An arginine on a strand of Profilin-1A, an actin-binding protein, marks the site examined here. Around it lie a leucine, a tyrosine, the start of a helix and further basic side chains.

Target sequence: MSWQTYVDTNLVGTGAVTQAAILGLDGNTWATSAGFAVTPAQGQTLASAFNNADPIRASGFDLAGVHYVTLRADDRSIYGKKGSAGVITVKTSKSILVGVYNEKIQPGTAANVVEKLADYLIGQGF

Starting minibinder, 89 residues: MSEEDRLVKEALEELEKYPEDRELIDPSYVDRGVRAIIAGDFEELRRVAREMLKTLKEAEVSEEEYERAKIGFGEFMRKIARRIWRRRQ

This is the structural model for those sequences.
Amino acid sequence: MSWQTYVDTNLVGTGAVTQAAILGLDGNTWATSAGFAVTPAQGQTLASAFNNADPIRASGFDLAGVHYVTLRADDRSIYGKKGSAGVITVKTSKSILVGVYNEKIQPGTAANVVEKLADYLIGQGF
Amino acid sequence: MSEEDRLVKEALEELEKYPEDRELIDPSYVDRGVRAIIAGDFEELRRVAREMLKTLKEAEVSEEEYERAKIGFGEFMRKIARRIWRRRQ
């Protein structure tokens, strides 16, 4: 199964996120949904934040042209919020999963879907 | 591991059992709040709550989300405080 299939089927196709991407730990995009462009610099900021979240707790972070306030962060999960919309990011062994939700989606529904795929990929060695 | 570190670890594990609260409450506030309770430092506990609520305002969360986090954090901290008290008896 390709990385693009995971984005299209297991993330966006569930209806629990409106945009999604899978990044390498170097910040480069492995796959992304249409129109959703996380820059390498943004990916690198996320990757670093899983090791030390202090900067993004202080200042938030940008993804694909949107600024999010960090609501929670630890070594596996970083959740950002912008009004009724937000972003769920989860680190696996070799990747970062990114899922954006809007006001029509409960944040917990989005988090469950992204975290579930992260668990699966970790179990596969990714 | 110190008793303080163990109590913090237990509280963080407990937070993960409440999905609605864990999405709005950063583990760092729980860490600081528990240590403040152990130290009897109620000024620090108030500062933690204010910082959490300020972050939620900056994020422009809904009124419902804001109130849920405010109430949930207070109830969680009170539960932890009662547990610490019982263990010291």
């Amino acid at each position: 199964m390709s990385w693009q299939t995971y984005v299209d089927t297991n993330l966006v196709g569930t209806g629990a996120v409106t945009q999604a991407a899978i990044l390498g730990l170097d910040g480069n995009t492995w796959a992304t949904s249409a129109g959703f462009a996380v820059t390498p610099a943004q990916g690198q900021t996320l990757a670093s934040a899983f090791n030390n979240a202090d900067p993004i707790r202080a200042s938030g972070f940008d993804l694909a042209g949107v600024h999010y306030v960090t609501l929670r962060a630890d070594d596996r999960s970083i959740y950002g919020k912008k009004g009724s919309a937000g972003v769920i990011t989860v680190k696996t062994s070799k990747s970062i999963l990114v899922g954006v939700y809007n006001e029509k989606i409960q944040p917990g529904t989005a988090a469950n879907v992204v975290e579930k795929l992260a668990d699966y990929l970790i179990g596969q060695g990714f | 591991m110190s008793e303080e570190d163990r109590l913090v670890k237990e509280a963080l594990e407990e937070l993960e059992k409440y999905p609605e609260d864990r999405e709005l409450i950063d583990p760092s506030y729980v860490d600081r709040g528990v240590r403040a309770i152990i130290a009897g430092d109620f000024e620090e506990l108030r500062r933690v709550a204010r910082e959490m609520l300020k972050t939620l305002k900056e994020a422009e969360v809904s009124e419902e989300e804001y109130e849920r986090a405010k109430i949930g954090f207070g109830e969680f901290m009170r539960k932890i405080a009662r547990r610490i008290w019982r263990r010291r008896q």

All structures and binding outcomes here are computed predictions, and none has been tested by experiment.

In the starting design, binder E16, R22, D26 and P27 surround that arginine, target R72. Binder D26 also pairs with target R57, while binder A59, V61 and E65 gather around target K81. Each variant is made from and compared with the incumbent, the best design so far.

## Variant 1: P27D+A59S

P27D+A59S is predicted to bind far more weakly than the starting design. Beforehand, binder P27 in helix 3 rests against target R72, and binder A59 in helix 4 meets target V69 and K81 and shares a backbone hydrogen bond with target G83. Both changes add polarity at these contacts, but the variant cannot be placed reliably and neither can be blamed alone.

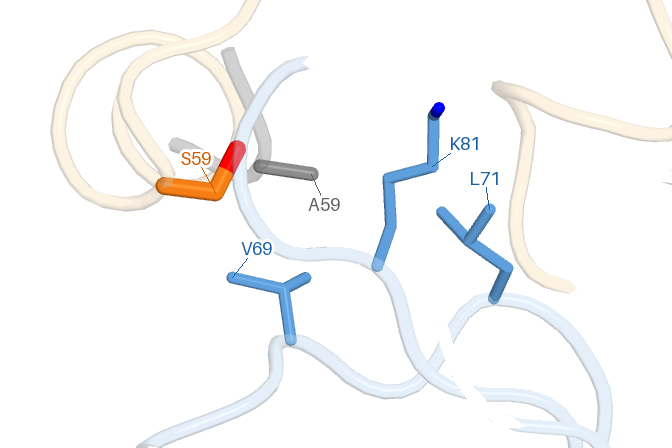
A59S is shown with the old side chain in gray, the new one in orange and target V69, L71 and K81 in blue. Only one of the repeated predictions is pictured each time, with dashes for its possible hydrogen bonds; the discussion ignores those that don't recur across predictions.

## Variant 2: E23I

With E23I, predicted affinity increases greatly, and the variant becomes the incumbent. The helix 2 glutamate lies against target Y79 and P107 and hydrogen-bonds to the backbone of target G108. Isoleucine contacts all three, while binder E20 takes over the hydrogen bond. A nonpolar side chain probably suits the tyrosine and proline rings better than a partly buried charge.

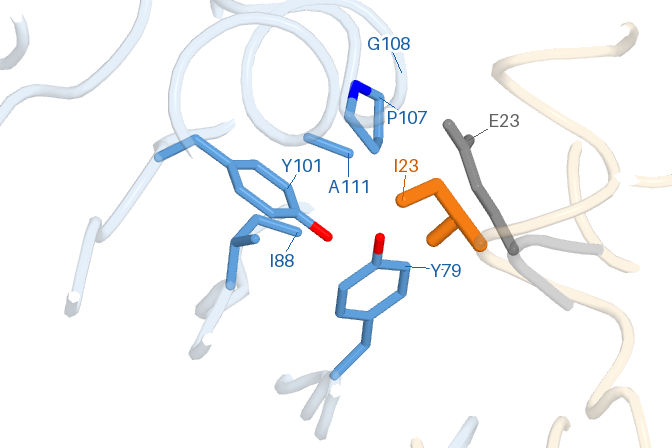
E23I is shown with target Y79, I88, Y101, P107, G108 and A111.

## Variant 3: V61D

V61D is expected to hurt binding severely. The valine, in the loop between helices 4 and 5, leans on target K81. Aspartate might seem a natural partner for lysine, yet no dependable complex emerges, suggesting that nonpolar contact with the lysine's carbon chain matters more here.

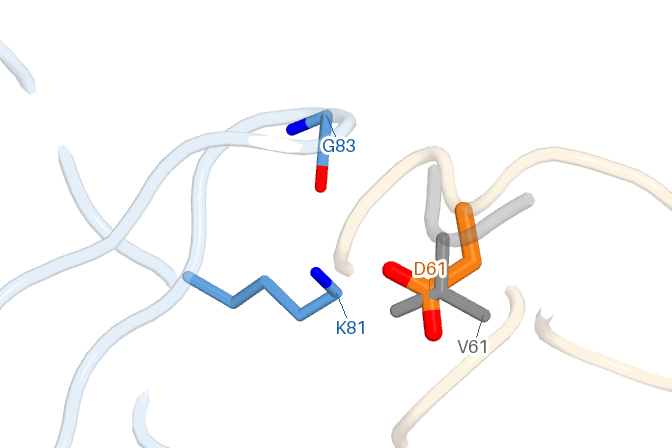
V61D appears beside target K81 and G83.

## Variant 4: V61Y

The modelled interaction gets much weaker with V61Y. The binder's placement becomes uncertain, so new contacts cannot be assigned. The aromatic ring may be too large for the space that valine fills beside target K81.

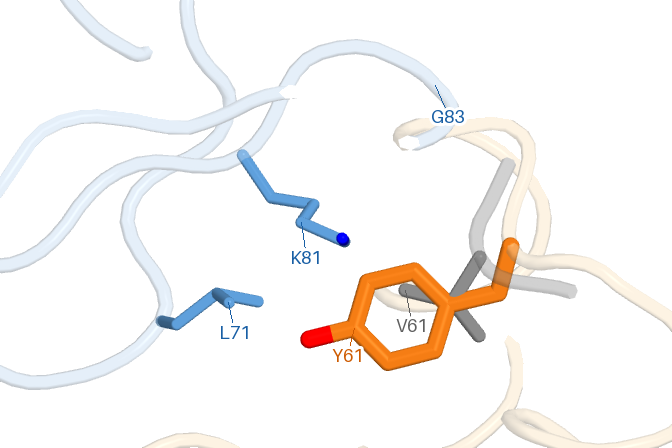
V61Y is drawn with target L71, K81 and G83.

## Variant 5: S28E+F76L

S28E+F76L is predicted to bind more tightly, and both changes join E23I in the incumbent. In helix 3, serine only grazes target R57, whereas the longer glutamate lies against it and brings a complementary charge, though without a salt bridge. Binder position 76, in helix 5, has no persistent target contact before or after. The glutamate offers the more visible explanation, but an indirect effect of leucine remains possible.

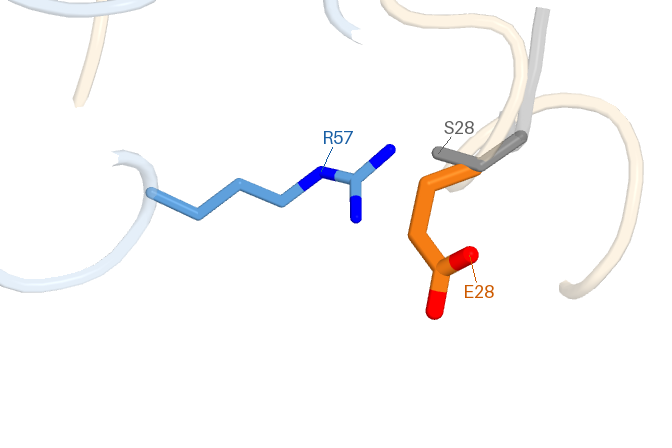
S28E is shown next to target R57.

## Variant 6: V61Y

Repeated on the new incumbent, V61Y is again predicted to weaken binding greatly. Replacing the valine beside target K81 once more leaves no reliable binding arrangement, so the two added changes do not offset the presumed poor fit.

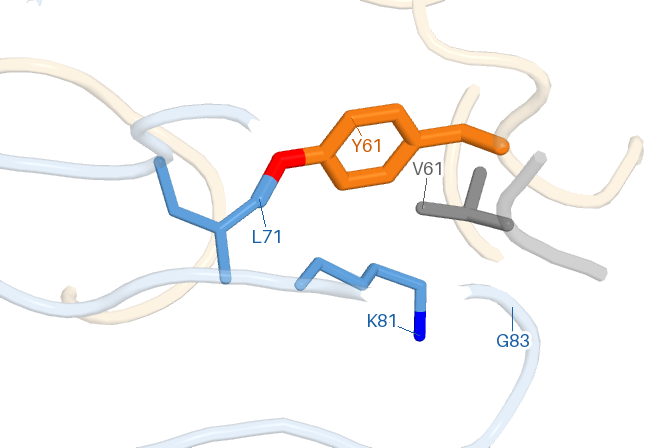
V61Y appears with target L71, K81 and G83.

## Variant 7: I23G

Predicted affinity decreases with I23G. Glycine only skims target L71, Y79, P107 and G108, and the links from binder E16 to target R72 and binder E20 to target G108 disappear. Binder P19 gains a backbone hydrogen bond to target G108 and binder L24 reaches target P107, but these apparently cannot make up for the losses.

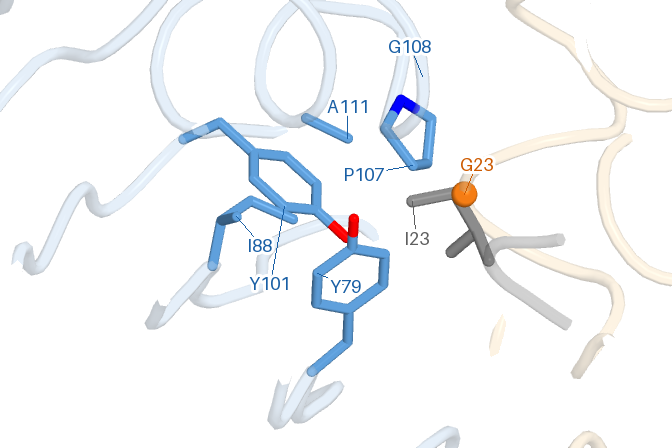
I23G is drawn among target Y79, I88, Y101, P107, G108 and A111.

## Variant 8: E65K

E65K is predicted to bind much more weakly. The helix 5 glutamate forms a salt bridge with target K81, and with lysine the complex is no longer well defined. Charge reversal probably turns attraction into repulsion.

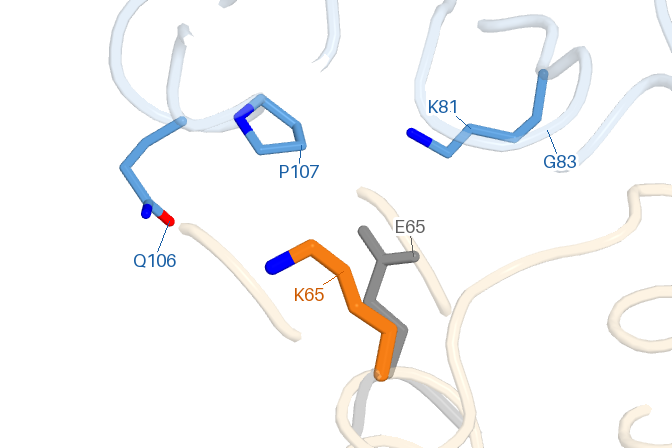
E65K is shown with target K81, G83, Q106 and P107.

## Variant 9: I23K+E28I

With I23K+E28I, the modelled interaction gets far weaker. Lysine keeps contact with target Y79 and G108, trades target P107 for A111 and hydrogen-bonds to target N112. Binder I28 still meets target R57, now without a complementary charge. Binder R22 gains a backbone hydrogen bond to target R72, but binder E16 and E20 lose their polar links and binder D26 loses its packing against target L71. Added positive charge may suit this basic site poorly, though the two effects cannot be separated.

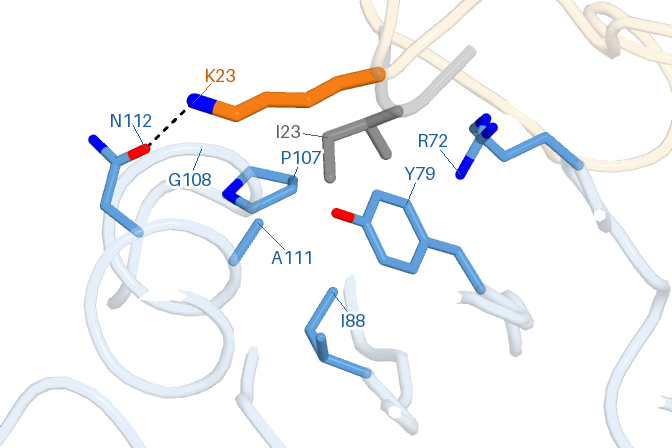
I23K appears among target R72, Y79, P107, G108, A111 and N112.

## Variant 10: E20F+P27Q

E20F+P27Q is expected to hurt binding greatly. In helix 2, phenylalanine touches target Q106 but cannot accept the glutamate's hydrogen bond from the target G108 backbone. Glutamine only brushes target R72 and D74, where proline sits firmly against the arginine. Either loss could account for the result.

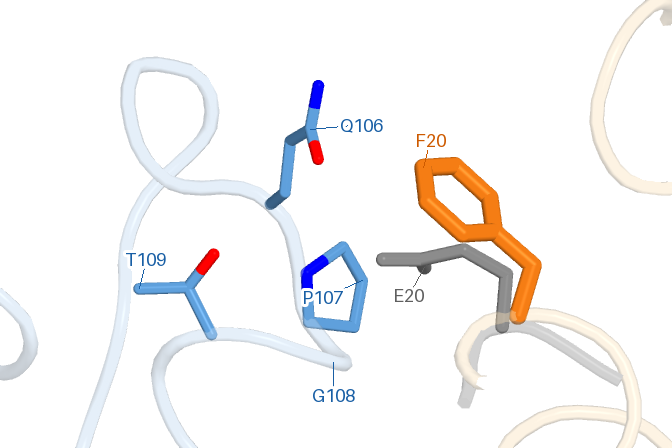
E20F is drawn with target Q106, P107, G108 and T109.

## Variant 11: E20G

Predicted affinity decreases sharply with E20G alone. The hydrogen bond to target G108 is lost, and glycine makes no lasting contact in its place. Backbone NH groups at the start of a helix are good partners for a carboxylate, which likely explains the value of binder E20.

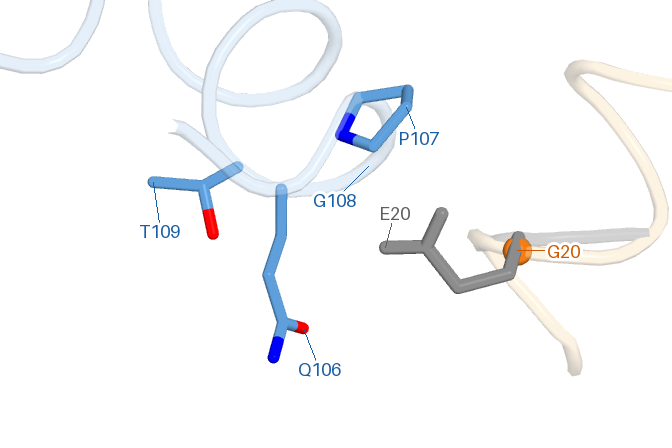
E20G is shown beside target Q106, P107, G108 and T109.

## Variant 12: R22Y+A59Y

R22Y+A59Y is predicted to weaken binding severely. In the incumbent, binder R22 in helix 2 hydrogen-bonds to target N112, and binder A59 fits against target V69 and K81. The variant has no trustworthy placement. Tyrosine could crowd the alanine's niche, but losing the arginine may matter as much.

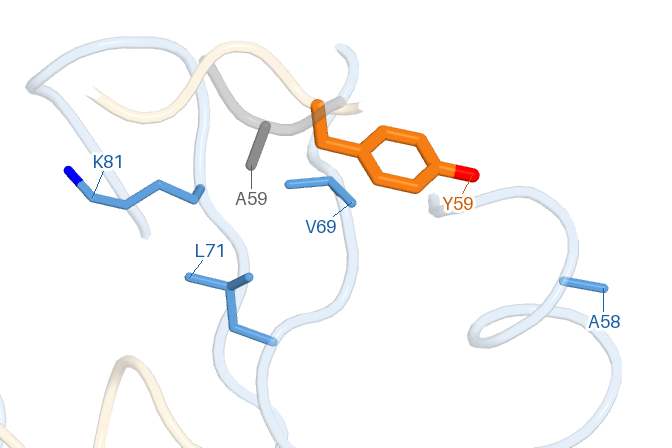
A59Y appears with target A58, V69, L71 and K81.

## Variant 13: R22M

The modelled interaction gets much weaker with R22M. Methionine removes a positive charge near target R72, makes a backbone hydrogen bond to that residue and touches target Y79. However, the hydrogen bond to target N112 is lost, as is the salt bridge from binder E16 to target R72. These polar links seem to outweigh any relief from repulsion.

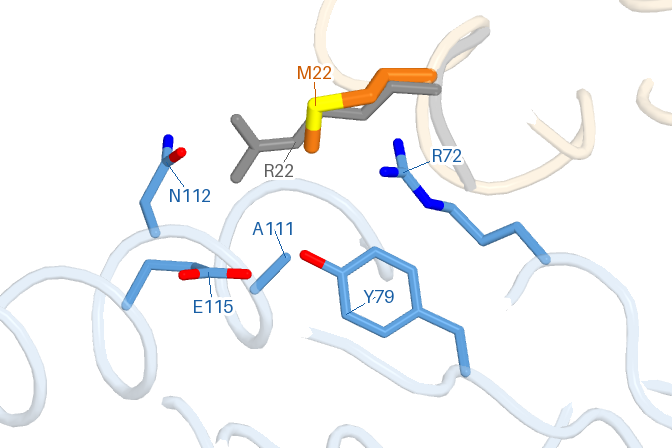
R22M is drawn among target R72, Y79, A111, N112 and E115.

## Variant 14: D26W+E58I

D26W+E58I is predicted to bind far more weakly. In the loop after helix 2, tryptophan lies against target R57, L71 and R72 but lacks the aspartate's salt bridge to the first and backbone hydrogen bond to the second. Binder E28 forms a salt bridge with target R57 instead. Binder position 58, in helix 4, only grazes target V69 either way, so D26W is the likelier cause, although it is not isolated.

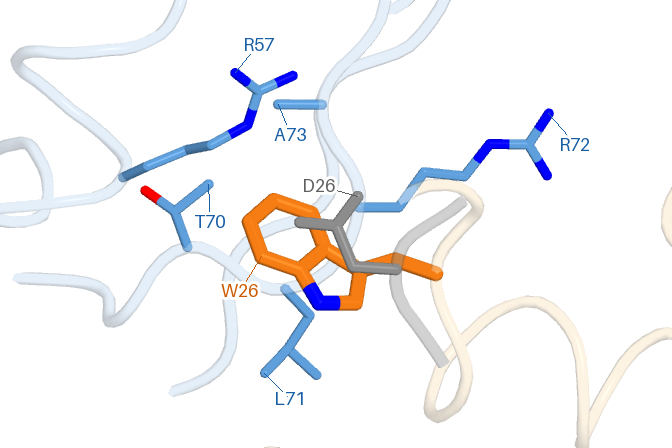
D26W is shown with target R57, T70, L71, R72 and A73.

## Variant 15: E20T+V61Q

With E20T+V61Q, predicted affinity decreases steeply. No reliable complex is available to show why. Threonine may be too short to reach target G108 as glutamate does, and glutamine puts a longer, polar side chain where valine meets target K81.

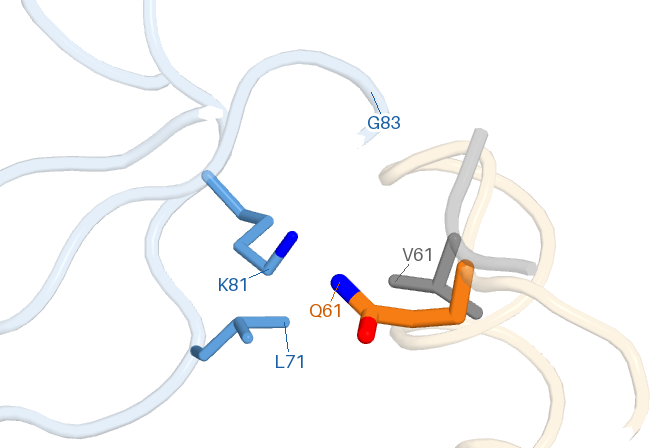
V61Q appears beside target L71, K81 and G83.

## Variant 16: E58R

E58R leaves predicted affinity essentially unchanged, and the incumbent stays. Arginine makes fuller contact with target V69 than glutamate does, and binder R22 gains a backbone hydrogen bond to target R72. The position seems peripheral enough to tolerate charge reversal, and the added contacts bring no evident benefit.

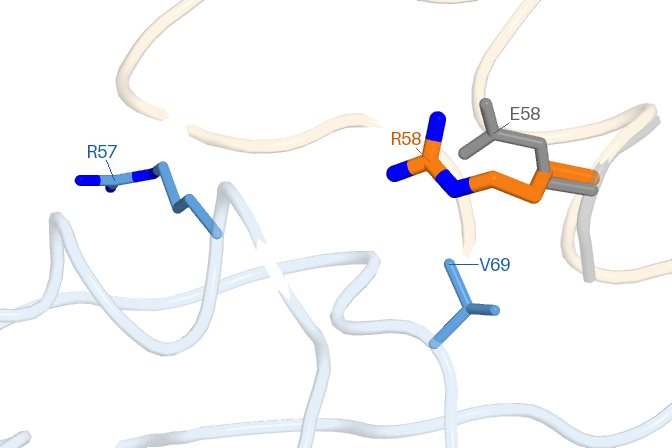
E58R is drawn with target R57 and V69.

## Variant 17: R22A+P27W

R22A+P27W is expected to hurt binding greatly. Alanine makes a backbone hydrogen bond to target R72 but gives up the arginine's bond to target N112. Tryptophan retains the proline's contact with target R72 and adds target D74, while binder I23 loses touch with target G108. The result echoes R22M, though tryptophan may also contribute.

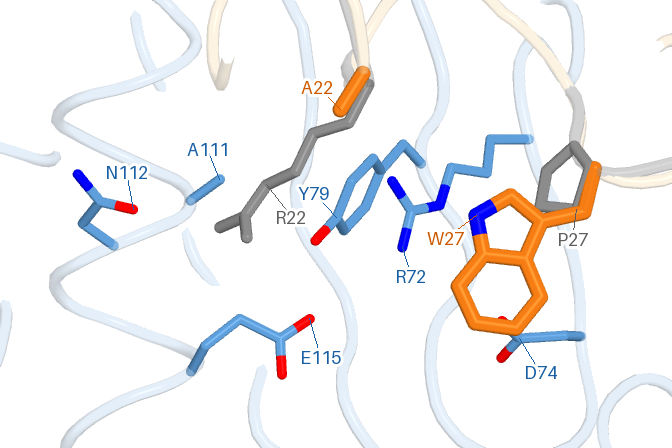
R22A+P27W is shown among target R72, D74, Y79, A111, N112 and E115.

## The final design and what the target favors

The best design overall is variant 5, which carries E23I+S28E+F76L. It is predicted to bind far more tightly than the starting design, and its interface is modelled with confidence.

Final sequence: MSEEDRLVKEALEELEKYPEDRILIDPEYVDRGVRAIIAGDFEELRRVAREMLKTLKEAEVSEEEYERAKIGFGELMRKIARRIWRRRQ

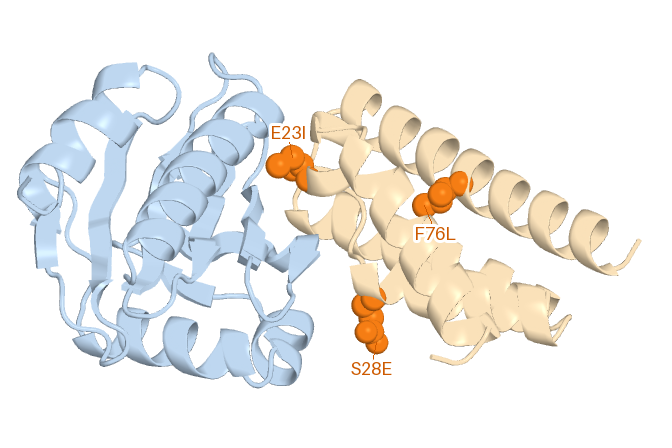
The whole final complex is shown with the target in pale blue, the binder in pale orange and the side chains that differ from the start as orange spheres.

The predictions favor a nonpolar side chain such as isoleucine at binder position 23, against target Y79 and P107. Beside it, they favor glutamate at position 20 for the target G108 backbone and arginine at position 22 for target N112. Acidic binder residues match the basic target surface: E16 pairs with target R72, D26 with target R57 and E65 with target K81, while E28 may add support near target R57.

Compact nonpolar residues complete the modelled interface, most clearly binder V61 against target K81. Binder P27 and A59 are best retained, though they are changed only in pairs, and binder L56, against target L71, is untested. The predictions argue against a positive charge at binder position 65, an acidic or bulky aromatic residue at 61, glycine at 20 or 23, and trading an existing hydrogen bond or salt bridge for bulk at 20, 22 or 26.